Q: The target is a probable signal transduction protein from Idiomarina, containing an Hpt domain: MSSNSAQIDFNRGLRHCDNQHSLYREVLNCYLEQFAPLLNTEDLLEDVEAARLKLHTLKSLSATIGATDLSLLAAQLFKDWQLKTYEQRIEAVTQVNAELAAVNEKIASYCNDVVPDD

The starting binder is an antibody Fv: VH: QVQLVESGGGVVRPGRSLRLSCAASGFTASNYRMNWVRQAPGKGLEWVAYILPLAGVKYYRDSVKGRFTISRDDSKNTLYLQMNSLRTEDTAVYYCARTSKLFLPYVPSSGGMDVWGLGTTVTVSS VL: DIVMTQSPLSLSVTPGEPASISCRSSQSLVNIFGYNSLDWYLQKPGHSPQLLIYLASNRASGVPDRFSGSGSGTEYTLKISRVEAEDVGVYYCMQGLIGRATFGQGTKLEIK

In silico complex, binder last:
Amino acid sequence: MSSNSAQIDFNRGLRHCDNQHSLYREVLNCYLEQFAPLLNTEDLLEDVEAARLKLHTLKSLSATIGATDLSLLAAQLFKDWQLKTYEQRIEAVTQVNAELAAVNEKIASYCNDVVPDD
Amino acid sequence: QVQLVESGGGVVRPGRSLRLSCAASGFTASNYRMNWVRQAPGKGLEWVAYILPLAGVKYYRDSVKGRFTISRDDSKNTLYLQMNSLRTEDTAVYYCARTSKLFLPYVPSSGGMDVWGLGTTVTVSS
Amino acid sequence: DIVMTQSPLSLSVTPGEPASISCRSSQSLVNIFGYNSLDWYLQKPGHSPQLLIYLASNRASGVPDRFSGSGSGTEYTLKISRVEAEDVGVYYCMQGLIGRATFGQGTKLEIK
Repeated sequence: MSSNSAQIDFNRGLRHCDNQHSLYREVLNCYLEQFAPLLNTEDLLEDVEAARLKLHTLKSLSATIGATDLSLLAAQLFKDWQLKTYEQRIEAVTQVNAELAAVNEKIASYCNDVVPDD
Repeated sequence: QVQLVESGGGVVRPGRSLRLSCAASGFTASNYRMNWVRQAPGKGLEWVAYILPLAGVKYYRDSVKGRFTISRDDSKNTLYLQMNSLRTEDTAVYYCARTSKLFLPYVPSSGGMDVWGLGTTVTVSS
Repeated sequence: DIVMTQSPLSLSVTPGEPASISCRSSQSLVNIFGYNSLDWYLQKPGHSPQLLIYLASNRASGVPDRFSGSGSGTEYTLKISRVEAEDVGVYYCMQGLIGRATFGQGTKLEIK
């Protein structure tokens, strides 16, 4: 059972990085750099192969960092992108973006609260 | 069309403060990693700080940590550097720069600093 | 911090001849995705820096193909196949790993 307040499980993400805090933070920072700007439906429509690559990356990185629900949403969108109508793509991207925005906010809070001193 | 314009430099005594601004146009600055880089007279480039997209995660070089604060105002599309407790060794031309976004197949990555301003000069002297 | 060491610190090149600049890092610049996080910049006299090469070997938009970058791990090279008068300036390498960024000392290129 997933909870709206637990869009990302930082302990699970940290375990995926062998409990190495600096590595996990590096992955989180890369995630924000690429996905803090939300998905743009027009960009995804322009190039179907680029869209599939972006959705596949979102799926894989979201799973890695501990955002399991977002990973599942991205996986479904990746699987069916070419089969969706324009309206279905808009609706699906809107759904993914809502979850992605929530995940990005939690990552930012985590990174600002846990200030590394490397 | 993509442009960065710095302002706010000047001549100040040690211990004083200055706030630098960098106005961005032609792109949304909050979507990019934004940087301050400085260059002392006759010296090389020295990275000062950057702020990550939207999230506001910030990094500083050790010599300015605790004295300088990087920030941005999304409503004005403007990057800032608040410089407190200025020292003579902070004398430099200060550039703002945007880090390019790359989306390579299967792997997200960042490019280099592809857009630079013209710089604003800060002189700290008694 | 990662120390970036350039050599030579200056060079003087006859127009039309090749030039080569080295950059060595105190630790590997390979990021978590396997890319070499090393950039090259040129600062022409009186100008702001401009990006030449990112991720060790990719030319930035508008950069002539006489510029090329190579290397991996801790050792990187910028090559100019045929130096032109407009190539005069100071060249910097920079490590771009997440965290604190670091420039090399710079290499001044002059025309003989």

Where do they meet?

A: On a mostly helical surface. VH covers the area around target N29, E33, Q34 and P37, and its CDR-H3 reaches L53 through L61. VL sits against target L23, V27 and C30. Binder residues are marked VH or VL, and numbering is sequential along each chain. All the complexes are modeled, so every outcome is a prediction rather than a measurement.

Q: What does the first step, VH Y106N in CDR-H3, do?

A: Predicted binding stays about the same. The tyrosine rests on target L53 and H56, whereas asparagine only grazes T57. VH F103 loses target L53, while VH P53 and L54 pick up P37. The ring seems dispensable, but the parent sequence, meaning the best so far, changes only with an improvement.

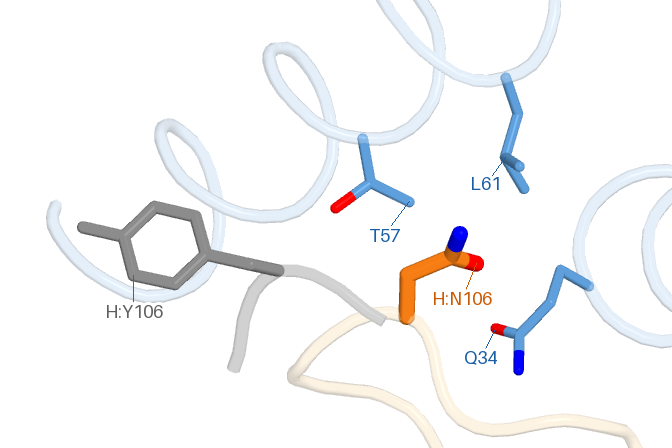
VH Y106N near target Q34, T57 and L61, with the old binder laid onto the new pose, the old side chain gray, the new one orange and the target blue. The close-ups each come from a single predicted structure, whose polar contacts are dashed; a bond that most other predictions lack is treated as absent in the text.

Q: And VH P53W, in CDR-H2?

A: It is predicted to bind more weakly. Proline lies against target E33, and with tryptophan the model cannot place the binder reliably. The bulky ring may not fit, or the loop may need proline's rigidity.

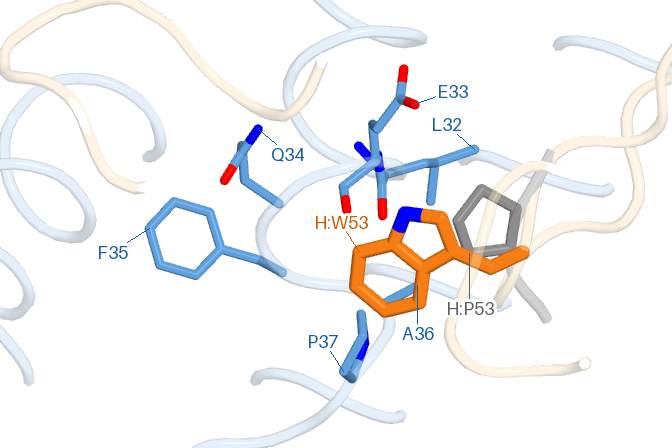
VH P53W, laid onto the parent's pose, beside target L32 through P37.

Q: What about VH F103H, in CDR-H3?

A: By the model, it is about as likely to bind. Phenylalanine touches target F35, L53, K54 and T57, while histidine holds no lasting contact. Hydrogen bonds to target R25 and Q34 also go, and VH L54 replaces VH N31 against P37. The contacts don't explain why this costs so little.

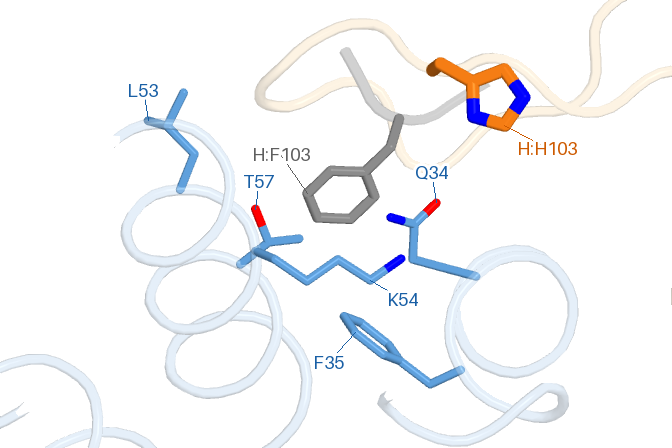
VH F103H with target F35, L53, K54 and T57.

Q: How does VL I32N, in CDR-L1, fare?

A: Much weaker binding is predicted. Isoleucine nestles among target L23, E26 and V27, and the variant has no dependable pose. A polar amide probably suits this largely hydrophobic patch poorly.

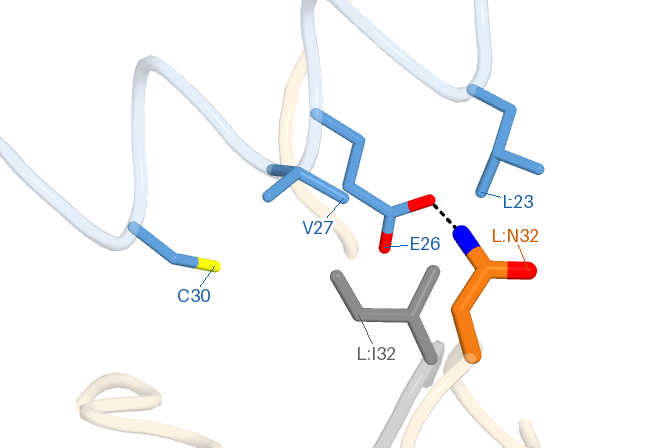
VL I32N with target L23, E26, V27 and C30.

Q: Back in CDR-H3, what does VH F103M do?

A: It makes little difference to predicted binding, so phenylalanine stays. Methionine, flexible and hydrophobic, keeps target L53, K54 and T57 but not F35, and VH L54 gains target P37. Together with histidine, this suggests a tolerant position.

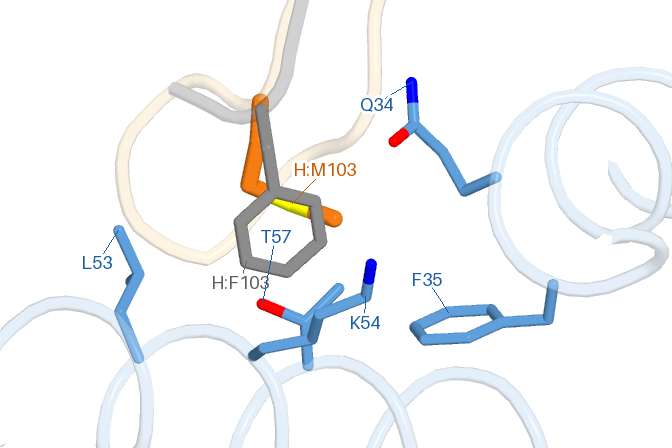
VH F103M with target F35, L53, K54 and T57.

Q: And VH S110E, in the same loop?

A: That variant is far less likely to bind, by the model. Serine hydrogen-bonds to target E33, and with glutamate no clear binding mode emerges. A longer, negative side chain next to E33 plausibly brings crowding and repulsion.

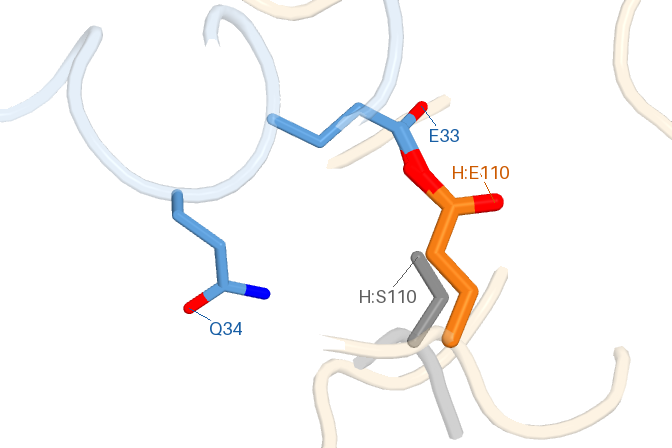
VH S110E with target E33 and Q34.

Q: What happens with VH L52R, VH Y106D and VL I98Q together?

A: The combination is predicted to bind far more weakly. In the parent sequence, VH L52 in CDR-H2 leans on target N29, VH Y106 on L53 and H56, and VL I98 in CDR-L3 brushes E26. All three become charged or more polar, and the pose turns uncertain. No single edit can be blamed.

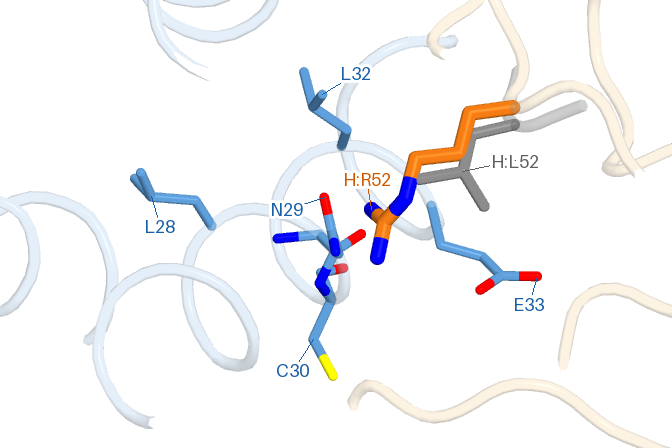
VH L52R, laid onto the parent's pose, near target N29, L32 and E33.

Q: What about VH N31L, in CDR-H1?

A: The model makes binding much less likely. Asparagine sits against target P37, and the leucine variant cannot be placed with confidence. The loop may need a small polar residue here, though that contact hardly explains so large a drop.

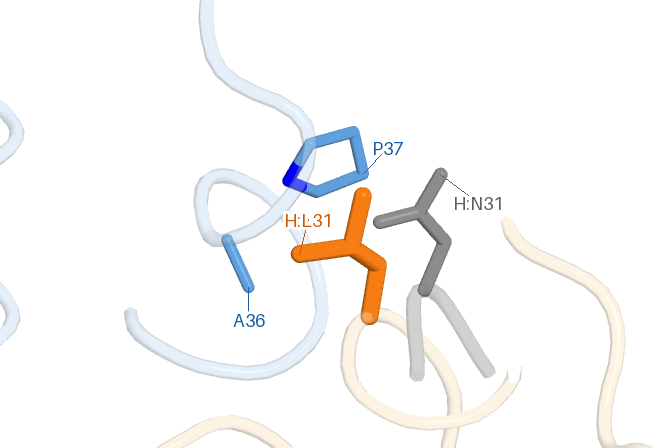
VH N31L with target A36 and P37.

Q: How about VH L54Y, A55M and Y106E together?

A: This variant is predicted to bind more tightly, and it becomes the parent sequence. In CDR-H2, VH L54 and A55 only skim target A36 and A108, respectively. Now tyrosine covers target A36 and P37, and methionine reaches A36, E105 and A108. VH E106 merely grazes target L53 and T57.

The pose shifts, and VH N31 leaves target P37, VH R33 stops packing against E33, and VH L102 loses its backbone hydrogen bond to Q34. The larger CDR-H2 side chains may outweigh these losses by filling space, but this step cannot separate the three edits.

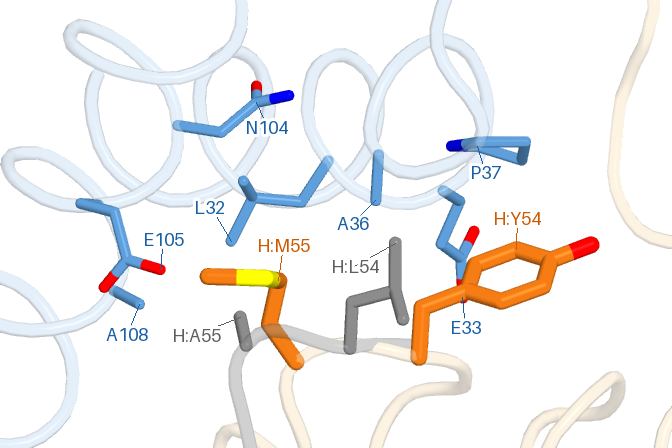
VH L54Y and A55M with target A36, P37, E105 and A108.

Q: What does VL F33L, in CDR-L1, do to that parent sequence?

A: Predicted binding weakens. Phenylalanine lies across target C30 and L61, while leucine makes no consistent contact. Both are hydrophobic, so the ring's reach probably matters.

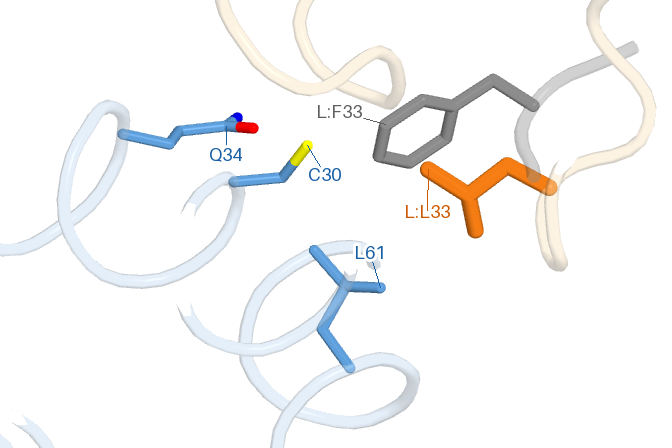
VL F33L with target C30, Q34 and L61.

Q: And VH S110P?

A: It is more likely to bind, by the model, and is carried forward. Proline gives up serine's hydrogen bond to target E33 and only brushes E26 and C30. Elsewhere, however, VH R33 gains a salt bridge to target E26, and VH Y50 gains hydrogen bonds to E26 and N29. Compact and uncharged, unlike glutamate, proline may shape CDR-H3 so that these residues can engage.

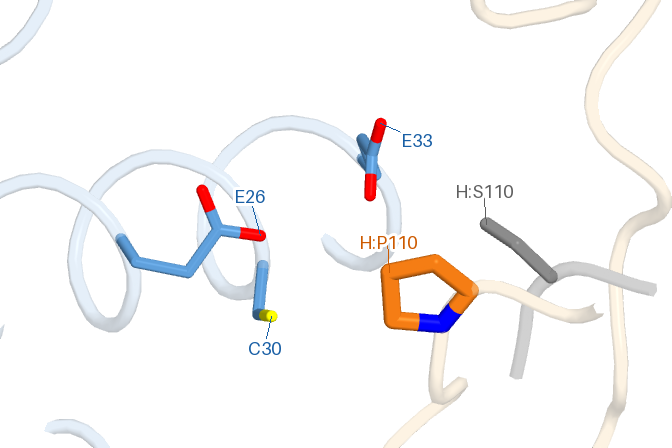
VH S110P with target E26, C30 and E33.

Q: What about another proline in that loop, VH V107P?

A: This one is predicted to bind more weakly. Neither residue holds a contact with the target, yet the salt bridge and both hydrogen bonds just gained disappear. Restricting the backbone here probably favors a less suitable loop shape.

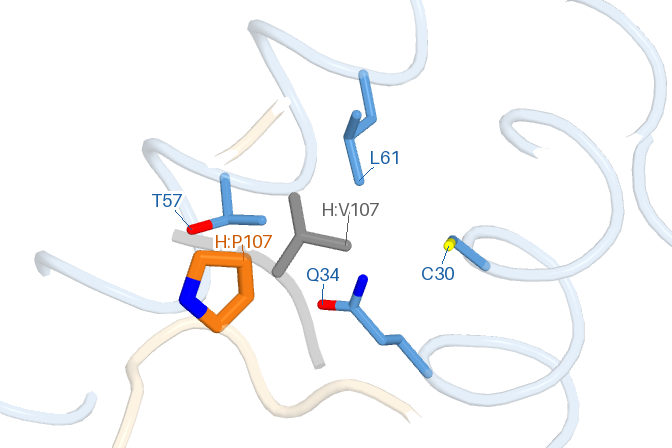
VH V107P with target C30, Q34, T57 and L61.

Q: How does VH A29F, in CDR-H1, fare?

A: Tighter binding is predicted, so the edit joins the parent sequence. Neither alanine nor phenylalanine consistently touches the target. VL I32 regains target L23, while VH Y50 loses its hydrogen bond to E26. The ring might brace the loop from within, but the contacts leave the cause open.

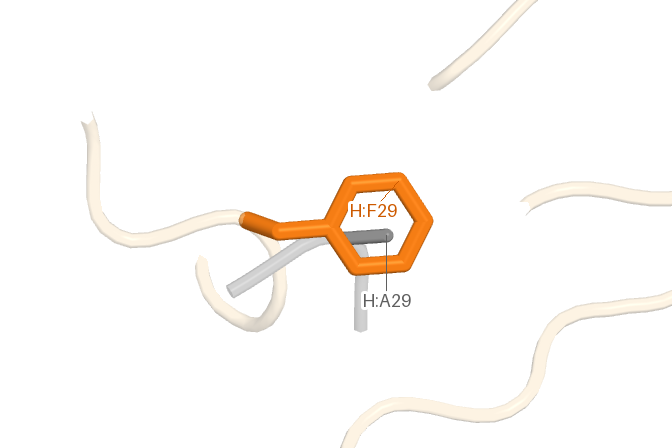
VH A29F, with no target residue close enough to draw.

Q: And VH P53L?

A: Binding becomes far less likely, by the model. Leucine loses proline's contact with target E33, and VH Y54, which by now also rests on E33, comes off it. Since tryptophan fares poorly too, proline probably sets the local shape of CDR-H2.

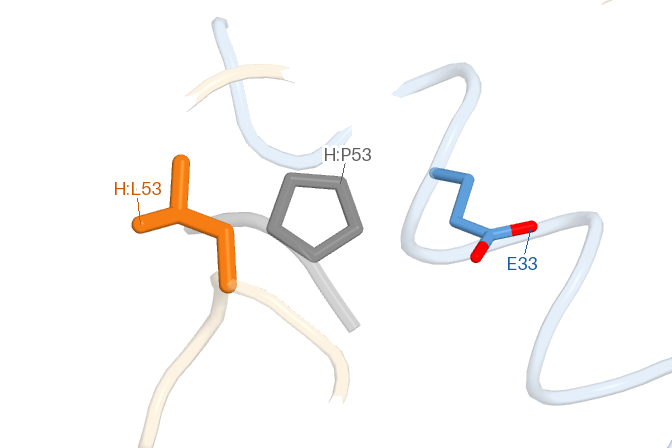
VH P53L with target E33.

Q: What does VH Y54P do next door?

A: It is predicted to bind much more weakly. Tyrosine spans target E33, A36 and P37, but proline reaches only A36. VH L52 also loses target L32, and VH P53 loses E33, suggesting a distorted loop as well as lost surface.

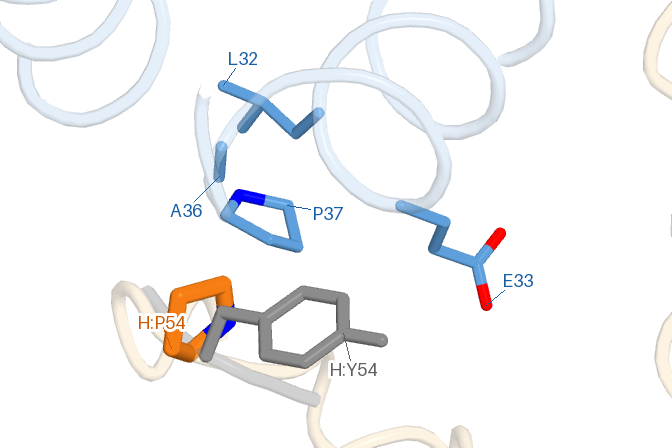
VH Y54P with target L32, E33, A36 and P37.

Q: And VH Y54L, which restores the starting residue?

A: The prediction is far weaker binding. Leucine keeps target A36 and P37 but misses E33, and VH P110 loses target C30. This isolates one of the three earlier edits: in the present parent sequence, tyrosine matters, probably because its broad ring spans all three target residues.

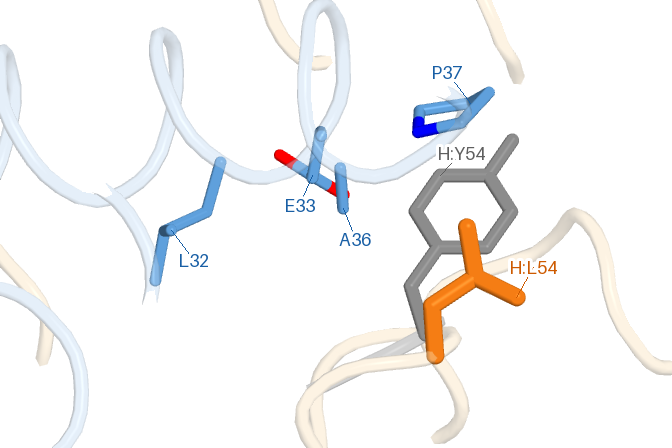
VH Y54L with target L32, E33, A36 and P37.

Q: Which design ranks highest overall?

A: The one carrying VH A29F, L54Y, A55M, Y106E and S110P: VH: QVQLVESGGGVVRPGRSLRLSCAASGFTFSNYRMNWVRQAPGKGLEWVAYILPYMGVKYYRDSVKGRFTISRDDSKNTLYLQMNSLRTEDTAVYYCARTSKLFLPEVPSPGGMDVWGLGTTVTVSS VL: DIVMTQSPLSLSVTPGEPASISCRSSQSLVNIFGYNSLDWYLQKPGHSPQLLIYLASNRASGVPDRFSGSGSGTEYTLKISRVEAEDVGVYYCMQGLIGRATFGQGTKLEIK

It is predicted to bind far more tightly than the start, and its interface is modeled with confidence.

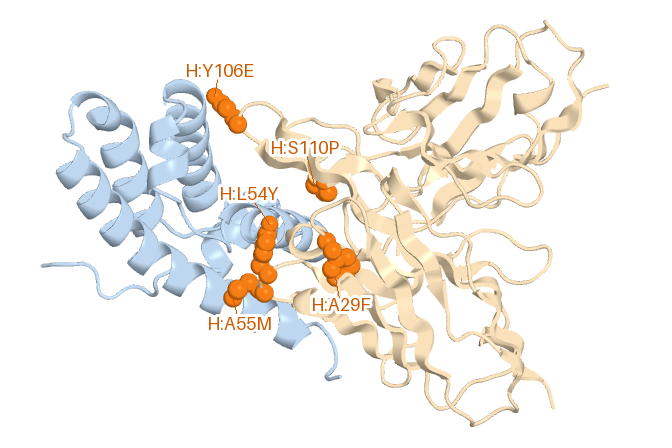
The whole final complex, with the target pale blue, the binder pale orange and side chains that differ from the start as orange spheres.

Q: So what does this target want from a binder?

A: The predictions favor a closely fitted CDR-H2: VH L52 against target N29, L32 and E33, a rigid VH P53, a broad ring at VH 54, and perhaps a long hydrophobic side chain at VH 55 reaching toward target A108. Target E26 and E33 pair with the positive charge of VH R33. On VL, I32 and F33 supply hydrophobic bulk for target L23, V27 and L61. Proline at VH 110 and phenylalanine at VH 29 appear to help largely indirectly, while VH 103 and 106 tolerate some variety.

The predictions argue against glutamate at VH 110, a polar residue at VL 32, leucine at VH 31, proline at VH 107, replacing VH P53, and shrinking the aromatic side chains at VH 54 or VL 33.